# Fitting a nanobody to a bacterial ubiquitin Mut7-C domain-containing protein

A binding site that mixes nonpolar and charged groups poses a problem: the binder must cover the nonpolar surface without leaving nearby polar groups cut off from water and unpaired. The site on this target, a bacterial ubiquitin Mut7-C domain-containing protein, placed leucine, valine, proline and tyrosine among glutamates, an arginine and exposed backbone.

Target sequence: MALRLMLAATLRRYIPGYNGETGYEVSVEQASTVRDLCRQLRVPEKEVKLIMIDGVAAGWDSILTGNERVALFPPIGGG

Starting nanobody (VHH): EVQLVESGGGLVKPGGSLRLSCAASGFTDSDRPMAWFRQAPGKEREFVSAILRKGMKLYADSVKGRFTISRDNAKNSLYLQMNSLRAEDTAVYYCAAAKNPYYSPFTEEYYAYWGQGTLVTVSS

Predicted starting complex, target first:
Amino acid sequence: MALRLMLAATLRRYIPGYNGETGYEVSVEQASTVRDLCRQLRVPEKEVKLIMIDGVAAGWDSILTGNERVALFPPIGGG
Amino acid sequence: EVQLVESGGGLVKPGGSLRLSCAASGFTDSDRPMAWFRQAPGKEREFVSAILRKGMKLYADSVKGRFTISRDNAKNSLYLQMNSLRAEDTAVYYCAAAKNPYYSPFTEEYYAYWGQGTLVTVSS
Repeated sequence: MALRLMLAATLRRYIPGYNGETGYEVSVEQASTVRDLCRQLRVPEKEVKLIMIDGVAAGWDSILTGNERVALFPPIGGG
Repeated sequence: EVQLVESGGGLVKPGGSLRLSCAASGFTDSDRPMAWFRQAPGKEREFVSAILRKGMKLYADSVKGRFTISRDNAKNSLYLQMNSLRAEDTAVYYCAAAKNPYYSPFTEEYYAYWGQGTLVTVSS
């Protein structure tokens, strides 16, 4: 199963080879949180303002099972 | 004394398959992140695939769908199943194991332990 990680704006720099159209696919075999995902990928939590899972606002402790679309957004600012 | 020893490299025709193995010893953390990198002649060493804690798997775009990383903790071994091989996959493949959480798992700096490499040649 593959989780699709969508990154807005400056957050994309933390994933080499990030595709602006399709995002980045991550295989997640055990239940993890959004926090665990970011920590393992070294996406800094302090640079993430908003978390969406499958189009719905979510939190750092939201559980990921491996087939979600996770979107991360930085603080509001000029694009 | 940490050791990583790769095996399974060889000569294969385009479209073929190879399975790389990496025997790990000297680690006490069985869930330690591990990865495969490769270096083609005249190029910088590049990320291929990683398996992180809790079995999270990462792939470079160029190998996604063709390569599968896996780990057998009972045998302390890391594997890379390489299918649908192409000429551009020709490289020395290196097994690596993590040490430094400050760096990205996509970067060489994240990994402190490296094997000697195994050569994969994809040629007609």

All structures and effects on binding described here came from computation, not experiment. Numbering is sequential along each chain and follows no antibody scheme.

At the start, the binder's CDR2 loop lay along the target strand from Y24 to S27 and against the helix bearing L37, Q40 and L41, while CDR3 reached target I15, P16, Y24, L41 and R42. Each variant was made from, and compared with, the best design so far, called the reference. All substitutions were in the binder.

## 1. K54E+L58G+Y103P+F106T

Binder K54 rested on target Q30, L58 covered target Y24, V26 and L41, Y103 grazed target R42, and F106 lay against target I15, P16, Y24 and L41. The predicted verdict on replacing all four was much worse binding. The variant could not be placed reliably and was dropped. Removing two large nonpolar side chains may have undermined the interface, though no substitution was isolated.

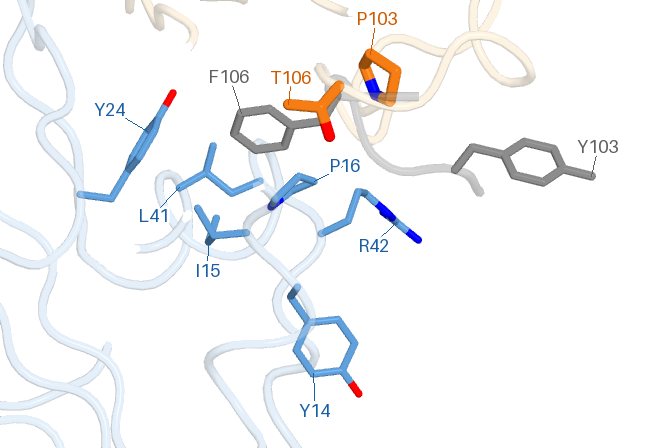
F106T and Y103P, overlaid on the reference pose near target P16, Y24 and R42, with old side chains gray, new ones orange and target residues blue. The close-ups each come from a single predicted structure, whose polar contacts are dashed; a bond that most other predictions lack is treated as absent in the text.

## 2. F106E

The ring of binder F106 sat among target I15, P16, Y24 and L41. Predicted binding with F106E held about level, and the reference was unchanged. Glutamate still touched target Y24 and formed hydrogen bonds to it and to the G17 backbone. Binder S104 gained contact with target P16, while binder Y59 lost its backbone hydrogen bond to target Y24. The new polar bonds apparently offset the losses.

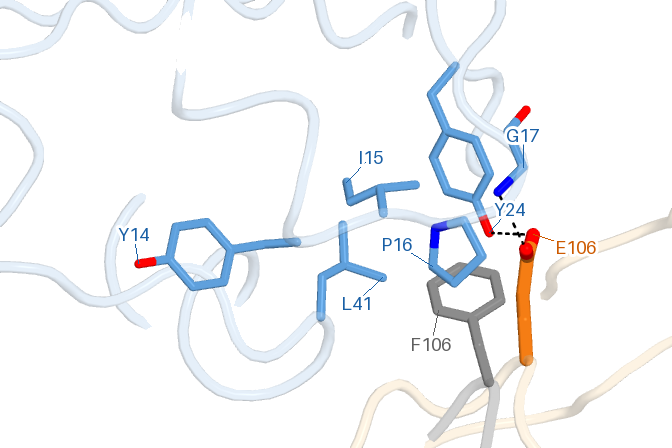
F106E beside target I15, P16, G17, Y24 and L41.

## 3. Y102D+Y103H+S104R+F106Y

Binder Y102 and Y103 brushed target R42, S104 skimmed target Y14, L41 and R42, and F106 occupied its nonpolar patch. This variant's modelled grip was far looser than before. No dependable binding geometry emerged, and it was discarded. A long arginine at 104 might have crowded or repelled target R42, but the other changes could also have contributed.

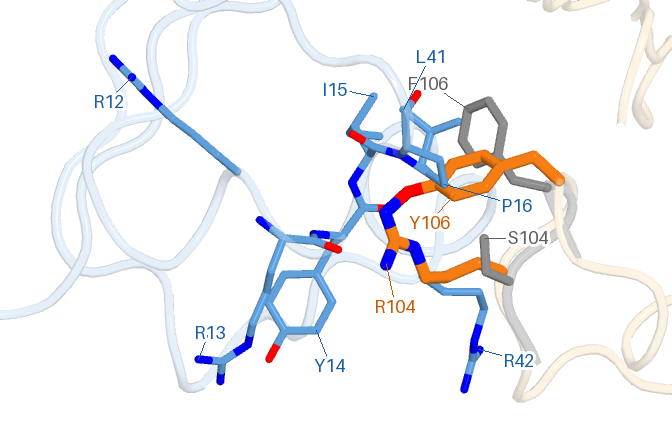
F106Y and S104R, overlaid on the reference pose near target Y14, P16, L41 and R42.

## 4. K54F+G55Y+P105L

Binder K54 contacted target Q30, G55 lay at the edge of target S27 and E29, and P105 rested on target L41. With all three substituted, computed binding weakened greatly relative to the reference, which was retained. The resulting complex was too uncertain to interpret. Added bulk, or losing the distinctive backbone preferences of glycine and proline, could have distorted the loops.

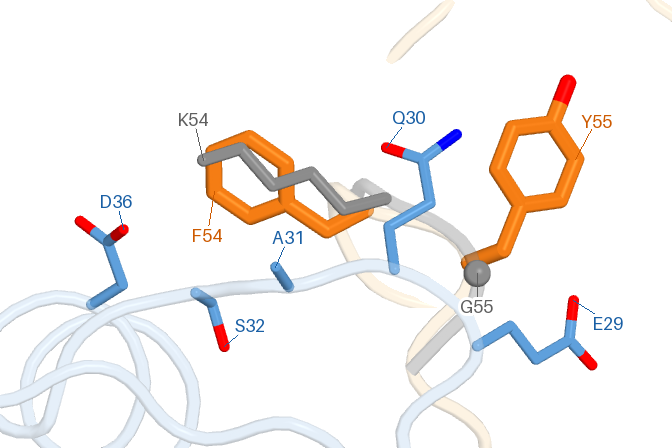
K54F and G55Y near target E29, Q30 and D36.

## 5. P101G+Y102D+F106E

The backbone of binder P101 hydrogen-bonded to target R42, which binder Y102 only grazed, and F106 met target I15, P16, Y24 and L41. The predicted verdict was improved binding, and this variant became the reference.

G101 kept the backbone bond, D102 stayed peripheral, and E106 bonded to target G17 and Y24. Binder K64 and S104 gained contact with target E25 and P16, respectively. Binder K57 lost its packing against target S27, and Y59 its bond to target Y24. Since F106E alone had been neutral, the gain probably required at least one of its companions.

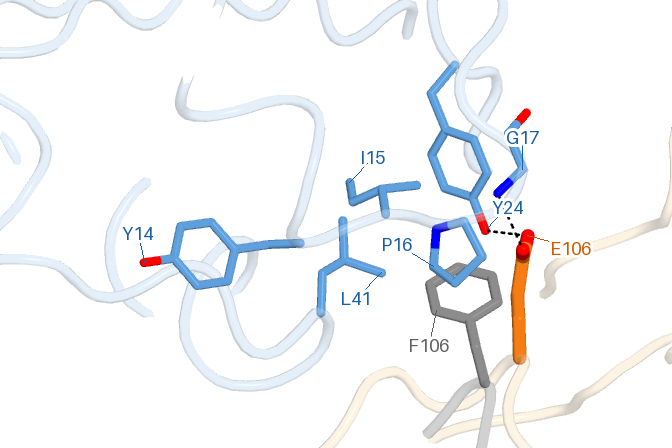
F106E with target P16, G17, Y24 and L41.

## 6. N100E

Binder N100 had no lasting contact with the target. Predicted binding with N100E worsened, so the reference stood. The loss came despite a new salt bridge to target R42. An exposed ion pair may not repay the cost of pulling water away from its charges, so an added contact need not mean added affinity.

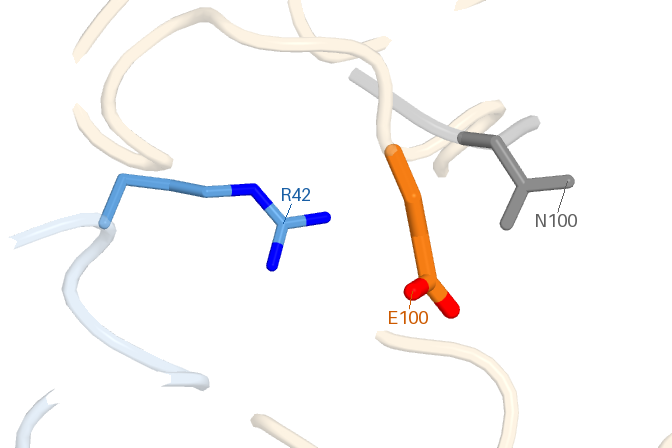
N100E beside target R42.

## 7. G101Y

Binder G101 engaged target R42 through a backbone hydrogen bond. The G101Y variant's computed grip was looser than before, and glycine stayed. Tyrosine made the same bond, so the contacts did not explain the loss. Glycine may have let the loop adopt its bound shape more easily.

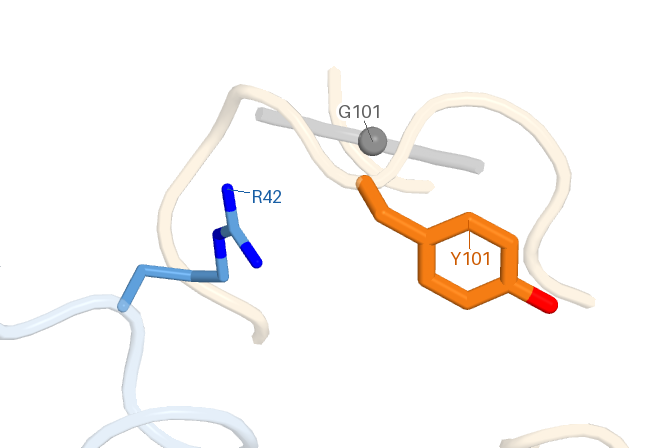
G101Y next to target R42.

## 8. D31N+G101R+D102G+E106F

Binder D31, in CDR1, had no stable target partner. G101 bonded to target R42, D102 brushed it, and E106 bonded to target G17 and Y24. These substitutions weakened predicted binding relative to the reference and were not kept.

R101 preserved the backbone bond and F106 recovered its nonpolar contacts. The earlier contacts of binder K57 and Y59 returned, and Y103 added a backbone bond to target R42, although S104 left target P16. The loss was consistent with a preference for glycine at 101 but could not be assigned to it.

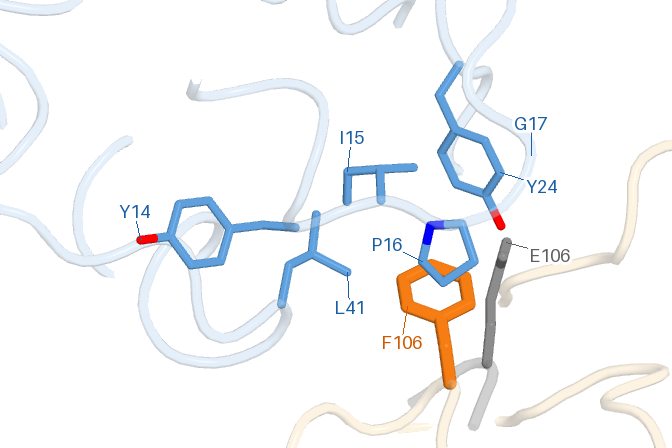
E106F among target I15, P16, G17, Y24 and L41.

## 9. G55R+N100E+T107R+A112G

Binder G55 lightly touched target S27 and E29, T107 skimmed target P16, and N100 and A112 made no persistent contact. The computed verdict was improved binding, and all four substitutions entered the reference.

R55 settled against target E29, R107 lay on target P16, and E100 formed a salt bridge with target R42, while G112 remained unengaged. Arginine offers a long chain for packing as well as a charge. Because N100E alone had been unfavorable, the arginines were plausible contributors, though neither was tested separately.

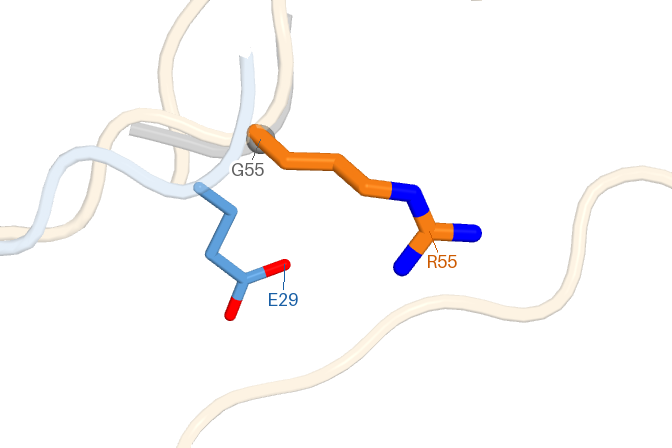
G55R beside target E29.

## 10. R53S+E100N+P105I

Binder R53 made a backbone hydrogen bond to target Q40, E100 paired with target R42, and P105 sat on target L41. Predicted binding with these substitutions worsened sharply, and the variant was set aside. It had no trustworthy placement from which to read contacts. As in variant 4, losing the proline was one possible cause among several.

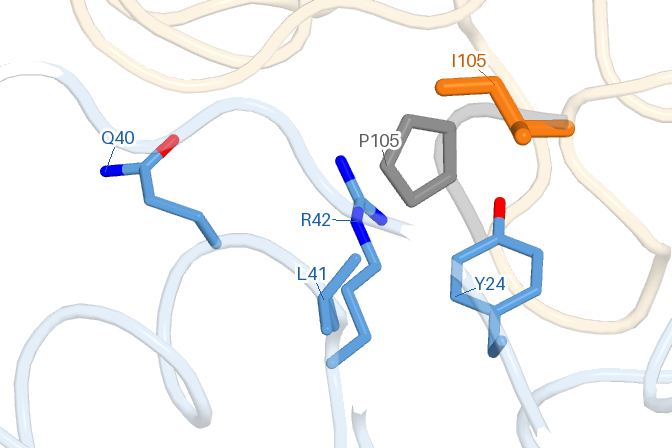
P105I near target Y24, Q40, L41 and R42.

## 11. E100N+D102Y+E106F

Three positions reverted to their starting residues. Binder E100 had paired with target R42, D102 had grazed it, and E106 had engaged target P16, G17 and Y24. The variant's modelled grip was looser than before, leaving the reference in place.

The salt bridge disappeared, and both binder S104 and R107 lost contact with target P16. F106, K57, Y59 and Y103 made the same gains as in variant 8. The acidic version of CDR3 may have sat better against target P16.

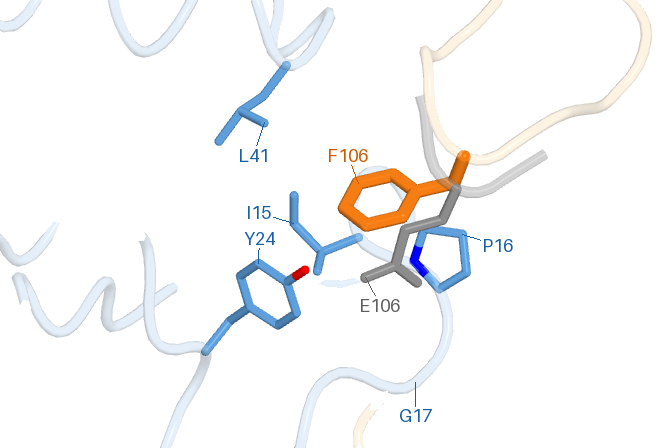
E106F facing target I15, P16, G17, Y24 and L41.

## 12. E106M

Binder E106 lay against target P16 and Y24 and hydrogen-bonded to G17 and Y24. E106M weakened computed binding relative to the reference, so glutamate remained.

Methionine touched target I15, P16 and Y24 but made neither hydrogen bond. Binder K57 regained packing with target S27, while K64 lost a salt bridge to target E25. Methionine's packing apparently fell short of replacing the polar bonds, whereas the larger phenylalanine, which also reached target L41, had matched glutamate in the starting design.

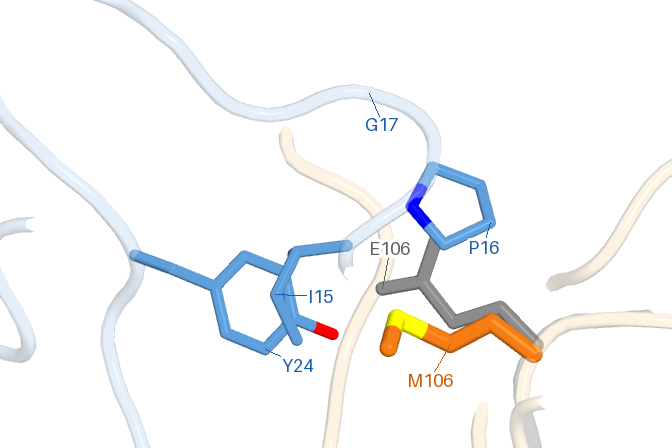
E106M with target I15, P16, G17 and Y24.

## 13. P105Q

The ring of binder P105 rested on target L41. The predicted verdict on P105Q was much worse binding, and proline was retained.

Glutamine hydrogen-bonded to the backbones of target Y14 and L41 and touched P16. Binder D102 gained a salt bridge to target R42, and Y103 reached target R39 and Q40. However, binder K54, K64 and G101 lost interactions with target Q30, E25 and R42, respectively. Such widespread change from one substitution suggested that proline helped set the loop's shape and the seating of the whole binder.

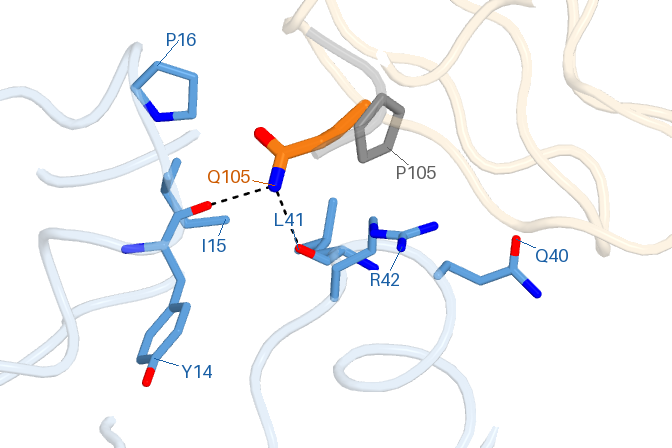
P105Q among target Y14, P16, L41 and R42.

## 14. Y103R

Binder Y103 made only glancing contact with target R42. Predicted binding with Y103R improved, and the substitution was carried forward. Arginine was just as marginally engaged with that residue, so the contacts offered no explanation for the gain.

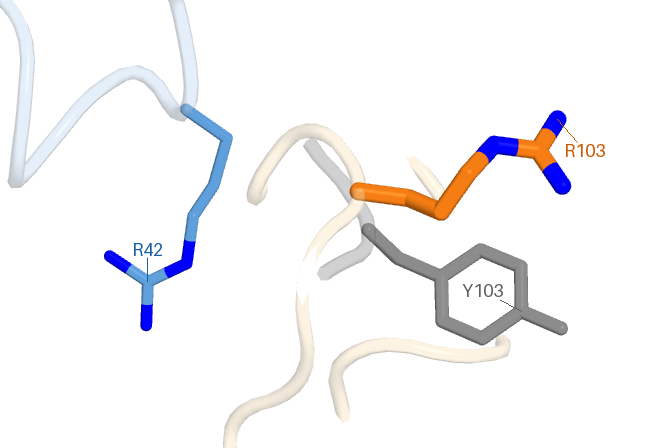
Y103R near target R42.

## 15. K57Y+P105Y+R107W

Binder K57 shared a backbone hydrogen bond with target S27 and a salt bridge with E29. Binder P105 and R107 rested on target L41 and P16, respectively. With aromatics at all three positions, the expected grip was far looser than before, and the variant was dropped. No reliable complex was obtained. Tyrosine could supply neither lysine's charge nor proline's backbone constraint, and either loss might have mattered.

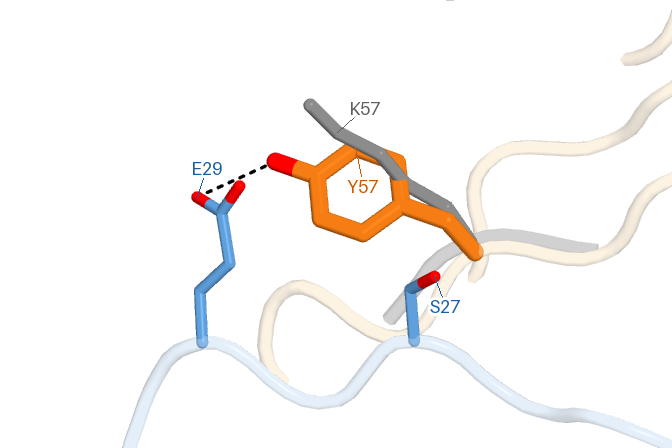
K57Y beside target S27 and E29.

## 16. E100Y+P105V+R107L

Binder E100 paired with target R42, P105 met target L41, and R107 met target P16. Together these substitutions weakened predicted binding relative to the reference, and none was kept.

Y100 found no stable partner, L107 maintained contact with target P16, and V105 left target L41, merely brushing Q40 and R42. The setback was smaller than in other variants that replaced P105, perhaps because valine is close to proline in size, though the accompanying changes blurred the comparison.

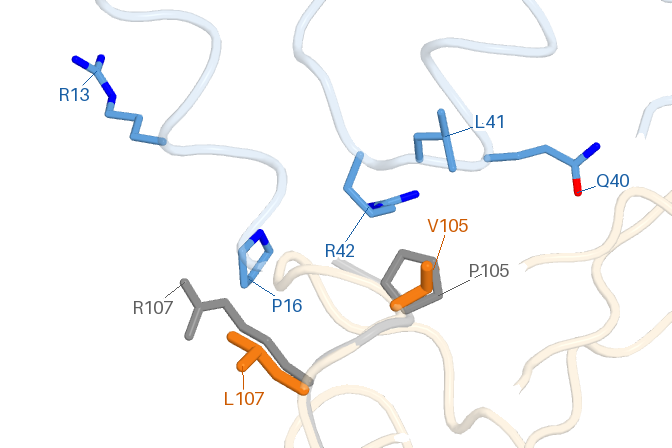
P105V and R107L near target P16, Q40, L41 and R42.

## 17. E106F+R107T+Y110G

Binder E106 engaged target P16, G17 and Y24, R107 lay on target P16, and Y110 skimmed target R42. The computed verdict was worse binding, so the reference stood.

F106 restored its nonpolar contacts, and those of binder K57 and Y59 with the target strand returned, but T107 and G110 had no lasting partners. Binder L58 also lost target Y24, and S104 lost target P16. As in variants 8 and 11, thinner coverage of that proline may have contributed.

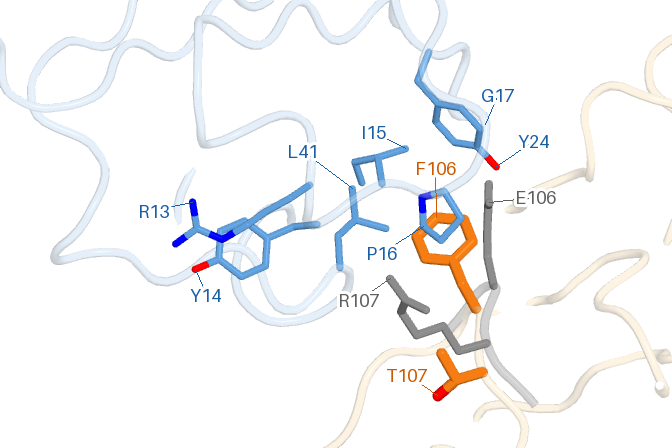
E106F and R107T around target I15, P16, G17 and Y24.

## 18. L52P

Binder L52 leaned on target Q40. Predicted binding with L52P worsened severely, and leucine stayed. The variant could not be positioned with any certainty. Proline restricts the backbone and removes an amide hydrogen, which may have deformed CDR2.

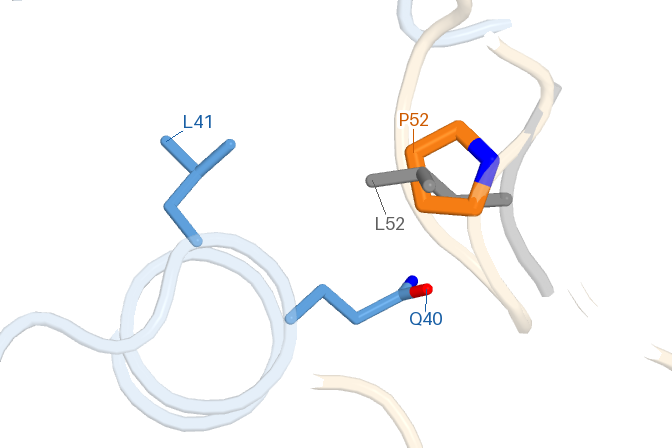
L52P, overlaid on the reference pose near target Q40 and L41.

## The resulting design and what the predictions favor

The best design was variant 14, which carried G55R+N100E+P101G+Y102D+Y103R+F106E+T107R+A112G. It was predicted to bind far better than the starting nanobody, and its interface was modelled with confidence.

Final sequence: EVQLVESGGGLVKPGGSLRLSCAASGFTDSDRPMAWFRQAPGKEREFVSAILRKRMKLYADSVKGRFTISRDNAKNSLYLQMNSLRAEDTAVYYCAAAKEGDRSPEREEYYGYWGQGTLVTVSS

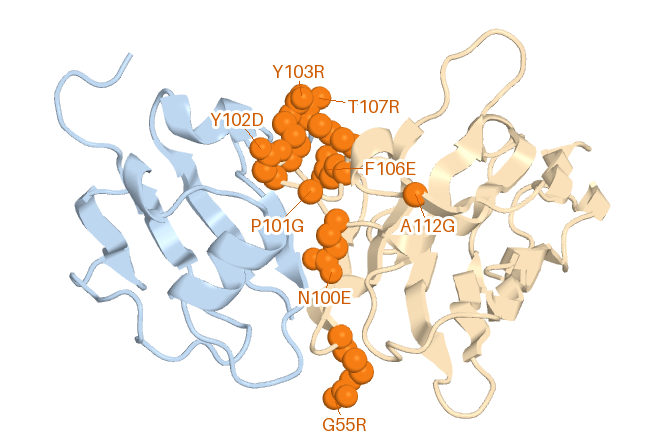
The whole final complex, with the target pale blue, the binder pale orange and side chains that differ from the start as orange spheres.

In CDR2, the predictions favor a nonpolar center with a positive rim. Binder L52 met target Q40, M56 covered target V26, V28, L37 and Q40, and L58 covered target Y24, V26 and L41. The backbones of binder R53 and K57 bonded to target Q40 and S27, respectively. Binder R55 and K57 formed salt bridges with target E29, as framework K64 did with target E25. Most of these roles were read from the model and never isolated by a single substitution.

In CDR3, they favor glycine at 101, arginine at 103 and especially proline at 105, against target L41. Position 106 suits a glutamate that bonds to target G17 and Y24, although phenylalanine did about as well in the starting loop. Binder S104 and R107 complete the coverage of target P16.

The predictions argue against proline at 52, tyrosine at 101, methionine at 106 and every tested variant that replaced P105. They also discourage choosing a substitution for its new polar contacts alone, since N100E and P105Q each added some and each, on its own, lowered predicted binding.